Interviewer: The target is an HTH hxlR-type domain-containing protein from Rhodobium: MHCNCPVTTTLEILGGRWKPIILYCLQDGPVRFNALKRMIPGITQRMLTLSLRELETDGLILRHVREVVPPHVDYAMSPLGDSLRPVLHAMNEWGAYYRTQTTPQKARSDAA

The starting binder is a nanobody: EVQLVESGGGLVQAGGSLRLSCVASGIISSLDSMAWYRQPPGNERDWVATIVGDITKYADSVKGRFTVSRDNAKNTLYLQMNSLEPEDTATYYCWDYKRFIWGQGTLVTVSS

Modelled complex:
């Protein structure tokens, strides 16, 4: 009595609010940890760290320690992560479409 | 240190073909996990193709037209581009997943 379709695997891998957003932030190339945190309003350092660890464990991103002073860590899409881009693009396109269908004009009281 | 240098870009008519090369220099090791990206004028960098070992993956927009290959004896990554369209106009970059380095880019211009 449960769906055994591959979409279940995709949902498990991309589960939660933060993972698809993080992957979207990495689509243009490697990003430092602190830059990722700044790009994602509302994410805490603990949640970013956990999400990145899970994405790395699932093979979707790569982690690289830059040996500069001071040292920092960069993250990038893995080969598997890059193969996920059509899915992320489709999610973004449909989300944008949905917003035009379900986002009414906001009432405003700016006439003061 | 390893550097990646792309070459083979240029001006080509729609329907034409080009082969891009990405040569690794410096302390040389295998190019096991590599990708091609492209940046259209005024736009963000897009993933084109990935090669890991013998496994290749392609963006939907280039499937059947582009082929990635590698010659480890020459430390060279190739991108064969056939049936070029004006939308393929971009600066093409190679990316090394293991070393977290970009090449410097080679410009491809496809005229209609």
């Amino acid at each position: 009595m449960h769906c055994n379709c591959p979409v279940t695997t995709t949902l498990e891998i991309l589960g939660g609010r933060w993972k698809p957003i993080i992957l979207y932030c990495l689509q243009d190339g490697p990003v430092r940890f602190n830059a990722l945190k700044r790009m994602i309003p509302g994410i805490t350092q603990r949640m970013l760290t956990l999400s990145l660890r899970e994405l790395e464990t699932d093979g979707l991103i790569l982690r690289h320690v830059r040996e500069v002073v001071p040292p920092h860590v960069d993250y990038a899409m893995s080969p598997l992560g890059d193969s996920l881009r059509p899915v992320l693009h489709a999610m973004n396109e449909w989300g944008a479409y949905y917003r035009t269908q379900t986002t009414p004009q906001k009432a405003r009281s700016d006439a003061a | 240190e390893v550097q990646l240098v792309e070459s083979g870009g240029g001006l080509v008519q729609a329907g034409g073909s080009l082969r891009l090369s990405c040569v690794a220099s410096g302390i040389i090791s295998s190019l096991d996990s590599m990708a091609w990206y492209r940046q259209p004028p005024g736009n963000e960098r897009d993933w084109v193709a990935t090669i890991v070992g013998d496994i290749t993956k392609y963006a939907d927009s280039v499937k059947g037209r582009f082929t990635v290959s590698r010659d480890n004896a020459k430390n060279t990554l190739y991108l064969q581009m056939n049936s070029l369209e004006p939308e393929d106009t971009a600066t093409y970059y190679c990316w090394d997943y293991k070393r977290f380095i970009w090449g410097q880019g080679t410009l491809v211009t496809v005229s209609s």

Where do they meet?

Designer: The complexes are modelled and the binding outcomes predicted from them; nothing is measured. Numbering is sequential along each chain, not an antibody scheme. In the binder's CDR3 loop, Phe100 lies against target Pro30 and the strand residues Leu62, His64, Asp74, Tyr75 and Ala76, with a backbone hydrogen bond to Arg66. Binder Tyr97 touches target Leu62, Ser78 and Pro79 and hydrogen-bonds to Asp82, on a helix. In CDR2, Thr50 and Val52 also meet target Pro79.

Interviewer: With V52D, Y97A and F100M, does the binder hold on as well as before?

Designer: No, it is predicted to hold on far less well, and has no reliable pose. Both rings go, and a charge arrives beside nonpolar target Pro79; any of these could hurt. The start remains the parent, our best design so far.

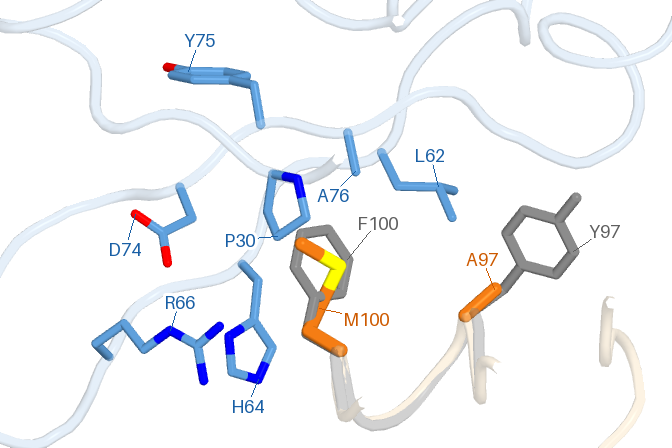
F100M and Y97A overlaid on the parent's pose near target His64 and Tyr75, with old side chains gray, new ones orange and target residues blue. Only one of the repeated predictions is pictured each time, with dashes for its possible hydrogen bonds; the description keeps to bonds found in a majority of the models.

Interviewer: Does it bind better with V52M, Y97H and R99I?

Designer: No, far worse in the prediction, with no settled placement. Binder Arg99 only grazes target His64, so I suspect shortening Tyr97 or enlarging Val52.

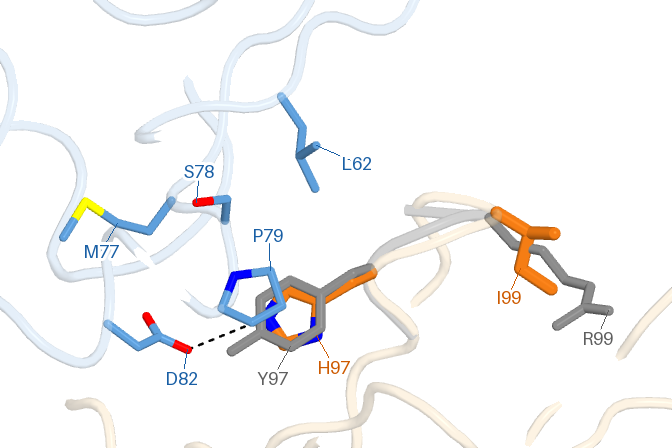
Y97H and R99I, with target Leu62, Pro79 and Asp82.

Interviewer: Is the T50I, V52M and F100I variant tighter or looser?

Designer: Much looser, as computed, and its position is uncertain. Larger CDR2 side chains may crowd target Pro79, while branched isoleucine may cover the strands poorly.

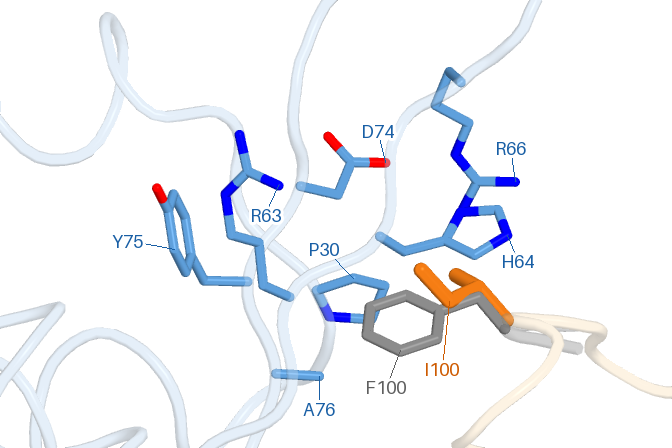
F100I overlaid on the parent's pose, with target Pro30, His64 and Tyr75.

Interviewer: Are T50Y, Y97H and K98L an improvement or a regression?

Designer: A large predicted regression, without a dependable complex. Binder Lys98 hardly reaches target His64, so disturbed packing around target Pro79 seems the likelier cause.

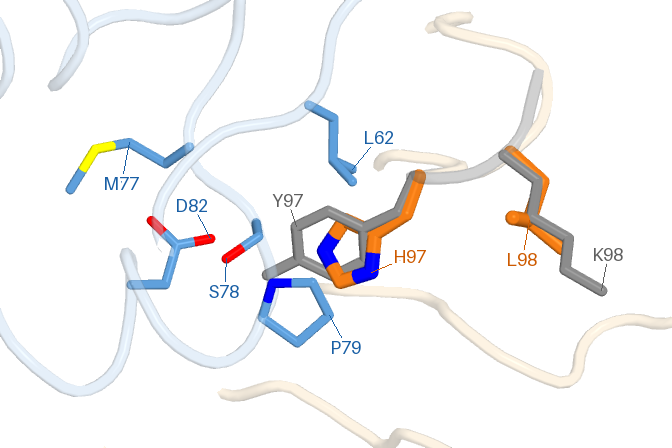
Y97H and K98L on the parent's pose, with target Pro79 and Asp82.

Interviewer: What would you anticipate from Y97F, R99Q and F100V?

Designer: A steep decline in predicted binding. The new contacts are unclear, but phenylalanine lacks the hydroxyl to bond with target Asp82, and valine offers the strands less surface than a ring.

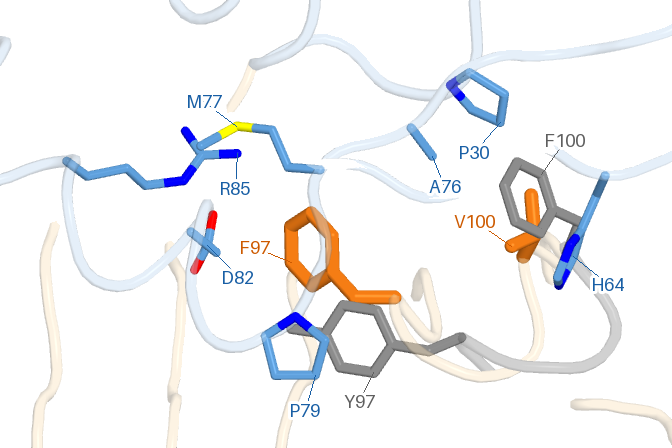
F100V and Y97F, with target Pro30, His64 and Asp82.

Interviewer: Does binding rise after S33A, Y97L and F100M?

Designer: Yes, predicted binding rises sharply, and this becomes the parent. In CDR1, Ala33 rests on target Pro79, whereas serine had no steady contact. Binder Leu97 keeps target Pro79 and Asp82 but loses the hydrogen bond, and binder Met100 covers less than the ring did. In the framework, Glu44 leaves the like-charged target Asp28, whose backbone now bonds to binder Arg45. Those gains may outweigh the losses, though no mutation is isolated.

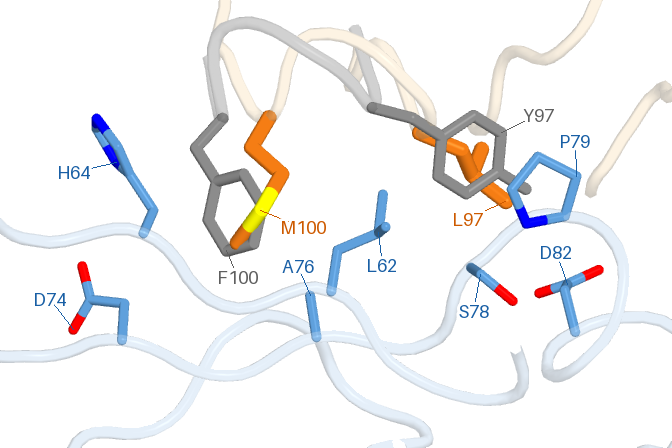
F100M and Y97L, with target Leu62, His64 and Pro79.

Interviewer: Does it hold on as well with V52Y, L97Y and M100F?

Designer: No, far less well, by prediction. Binder Tyr97 regains its bond to target Asp82, and binder Phe100 reaches target Pro30, but the new Ala33 and Arg45 contacts vanish. Binder Tyr52 still meets target Pro79, and its bulk may shift the fit.

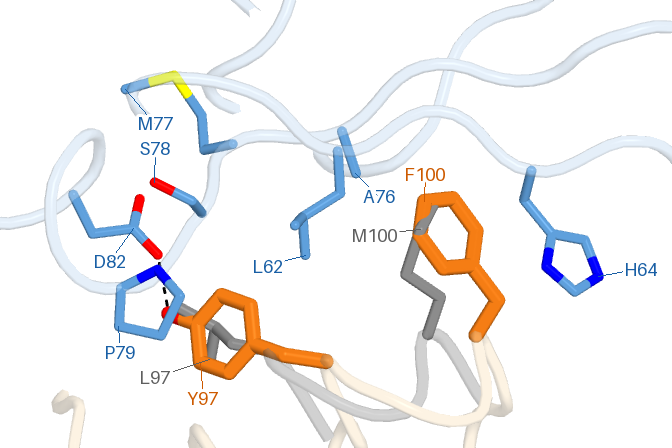
M100F and L97Y, with target His64, Met77 and Asp82.

Interviewer: Is binding better with V52A, K57L and M100H?

Designer: No, it is computed to be far worse, with no trustworthy pose. Alanine offers target Pro79 less surface, and histidine may be too polar beside target Leu62. The effect of replacing CDR2's Lys57, which touches target Pro86, cannot be separated.

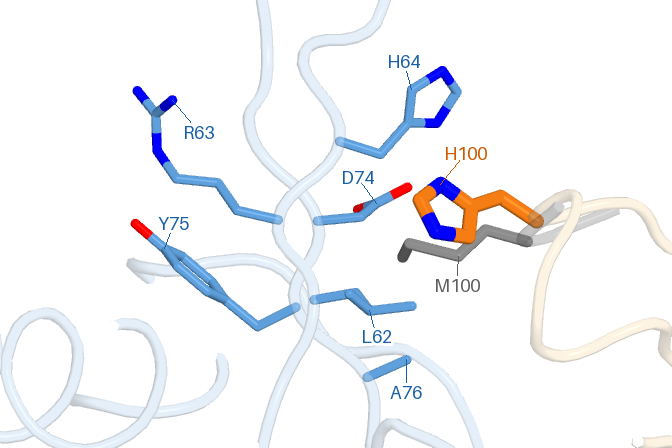
M100H on the parent's pose, with target Leu62, His64 and Asp74.

Interviewer: Tighter or looser with V52Y, K57L and M100F?

Designer: Looser, as modelled. Binder position 57 trades target Pro86 for Asp82 and Ser83, and binder Phe100 recovers its broad contacts. But binder Ala33 loses target Pro79, and binder Glu44 approaches target Asp28 again. Both trials containing V52Y lose, which casts suspicion on it.

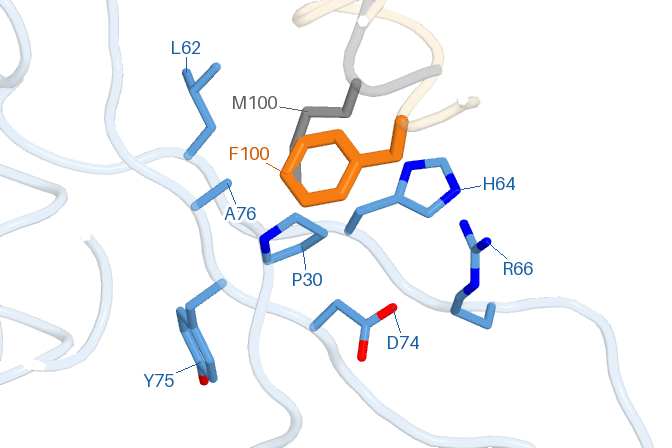
M100F, with target Pro30, His64 and Arg66.

Interviewer: Are K57Y, L97F and M100Y an improvement or a regression?

Designer: A predicted regression. Binder Tyr57 touches target Ser83 instead of Pro86, binder Phe97 adds target Met77 and Ser78, and binder Tyr100 gains a hydrogen bond to target Asp74. Binder Lys98 loses target Pro79, but the contacts don't readily explain the decline.

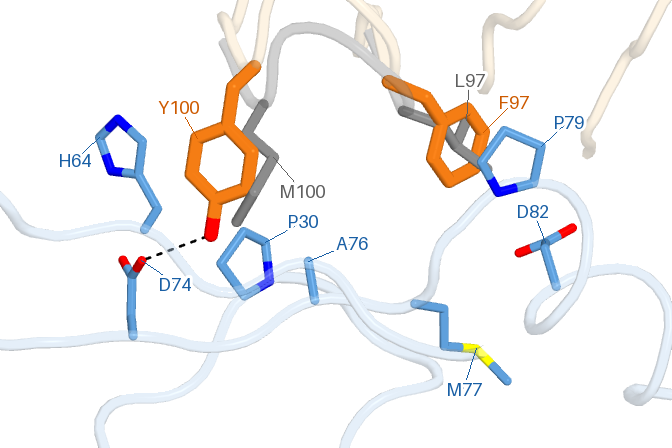
M100Y and L97F, with target Asp74, Met77 and Pro79.

Interviewer: What would you expect from K57L, L97Y and M100F?

Designer: An improvement in predicted binding, making this the parent. Binder Leu57 leaves target Pro86 to lie against Asp82 and Ser83. The restored rings recover their wider packing, and the hydrogen bonds to target Asp82 and Arg66 return. This design differs from the V52Y, L97Y, M100F variant only in having Val52 and Leu57, so one or both appear important.

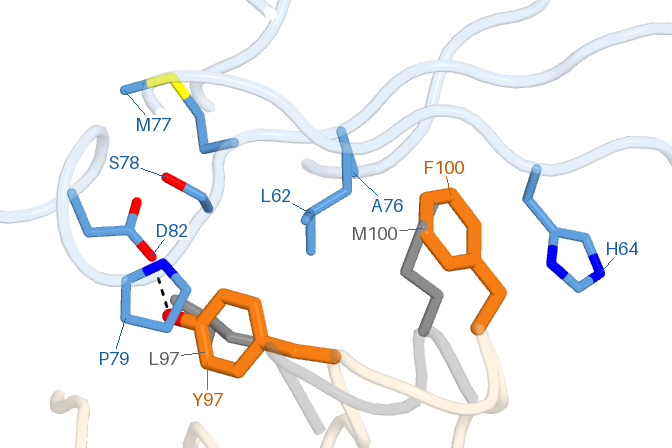
M100F and L97Y, with target Leu62, Pro79 and Asp82.

Interviewer: Does it still hold on as well with V52L, L57M and F100I?

Designer: No, its modelled hold is far weaker, and no clear arrangement emerges. Isoleucine probably cannot match the flat ring's coverage of the target strands, though both CDR2 changes could contribute.

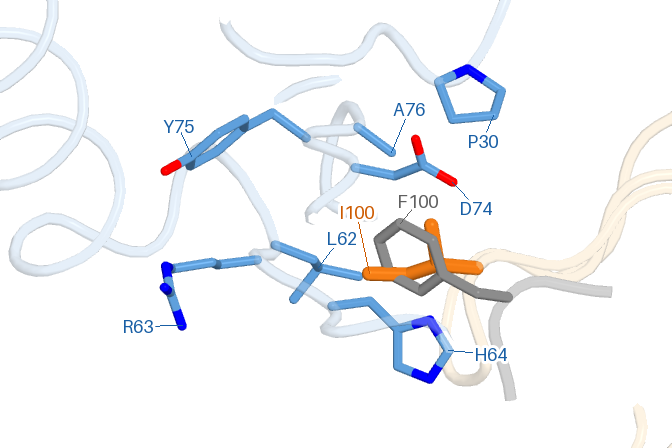
F100I, with target Pro30, Leu62 and His64.

Interviewer: Does it bind better with L57H, W95F and Y97F?

Designer: No, far worse, by prediction. In CDR3, Phe95 still touches target Pro30, as tryptophan did. However, binder His57 and Phe97 both lose target Asp82, and framework Tyr37 loses its hydrogen bond to target Arg85. That suggests a weakened grip on the helix.

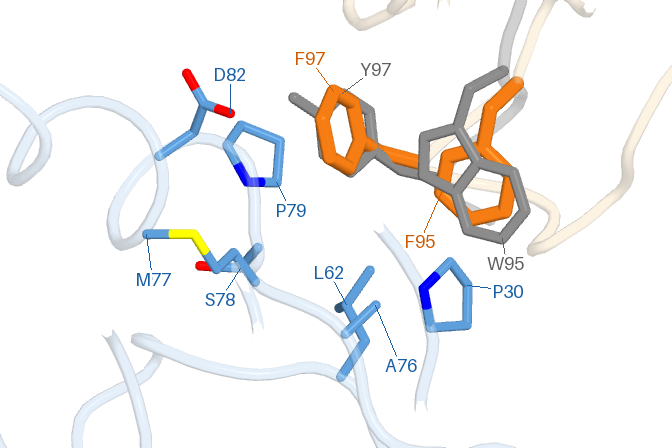
Y97F and W95F, with target Pro30, Pro79 and Asp82.

Interviewer: Is the L57F, Y97A and F100M variant tighter or looser?

Designer: Much looser in the model, with its placement unresolved. Methionine at binder position 100 appears in an earlier parent, so I suspect the loss of Tyr97's ring and hydroxyl, or the bulkier Phe57.

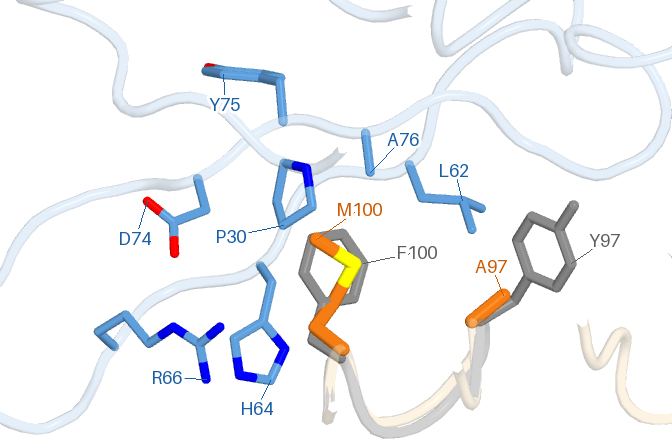
F100M and Y97A on the parent's pose, with target Leu62, His64 and Tyr75.

Interviewer: Improvement or regression with A33S, L57F and Y97H?

Designer: A large computed regression. Binder His97 keeps the hydrogen bond to target Asp82, yet neither it nor binder Phe57 packs against that residue any longer. Binder position 33 only brushes target Pro79 either way. The hydrogen bond alone seems insufficient.

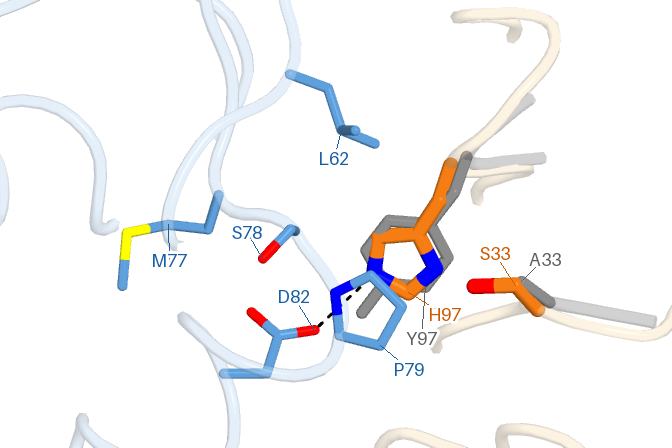
Y97H and A33S, with target Met77, Pro79 and Asp82.

Interviewer: What do you anticipate from T50I, L57R and Y97S?

Designer: A severe predicted decline, with no credible pose. Isoleucine lacks the hydroxyl of binder Thr50, which bonds to target Asp82 in this parent, and serine is probably too short to replace tyrosine against target Leu62 and Met77.

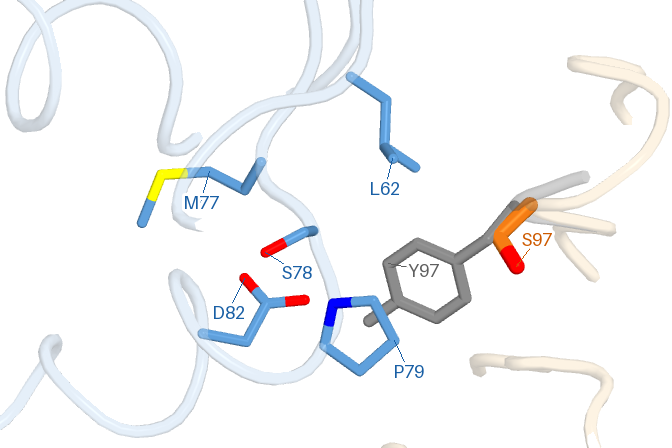
Y97S on the parent's pose, with target Leu62, Met77 and Asp82.

Interviewer: Does binding rise after L57V, Y97K and F100L?

Designer: No, predicted binding falls steeply, and the geometry is uncertain. Lysine could in principle pair with target Asp82, but losing both rings and shortening binder Leu57 probably sacrifices too much packing.

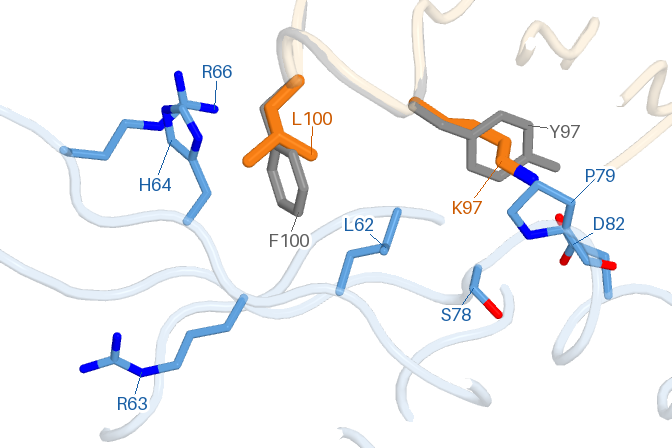
Y97K and F100L on the parent's pose, with target Leu62, His64 and Asp82.

Interviewer: Which design is best overall?

Designer: The parent produced by K57L, L97Y and M100F: EVQLVESGGGLVQAGGSLRLSCVASGIISSLDAMAWYRQPPGNERDWVATIVGDITLYADSVKGRFTVSRDNAKNTLYLQMNSLEPEDTATYYCWDYKRFIWGQGTLVTVSS

It is predicted to bind far better than the start, with a confidently modelled interface. Because both rings return, its only net mutations are S33A and K57L, and neither is tested alone.

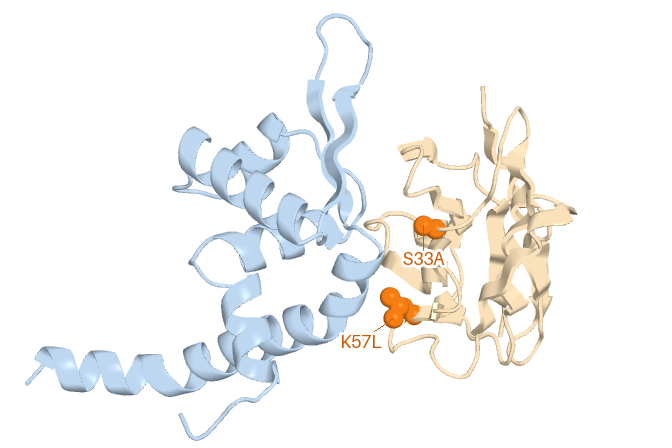
The final complex, with the target pale blue, the binder pale orange and the S33A and K57L side chains as orange spheres.

Interviewer: What does this target want from a binder?

Designer: The predictions favor binder Phe100 spread across the target's strands, and binder Tyr97 both packing around target Pro79 and bonding to Asp82. Leucine at 97 with methionine at 100 is also workable alongside Ala33. Along the target helix, they favor modest binder side chains: small Ala33, hydrogen-bonding Thr50, and aliphatic Val52 and Leu57. Binder Trp95 and Trp102 cover target Pro30, while binder Tyr37 and Trp47 engage target Arg85.

They disfavor variants with tyrosine at 52, rings at 57, tiny, charged or histidine side chains at 97, or branched aliphatics at 100. Since mutations always come in threes, each preference is an inference from combinations.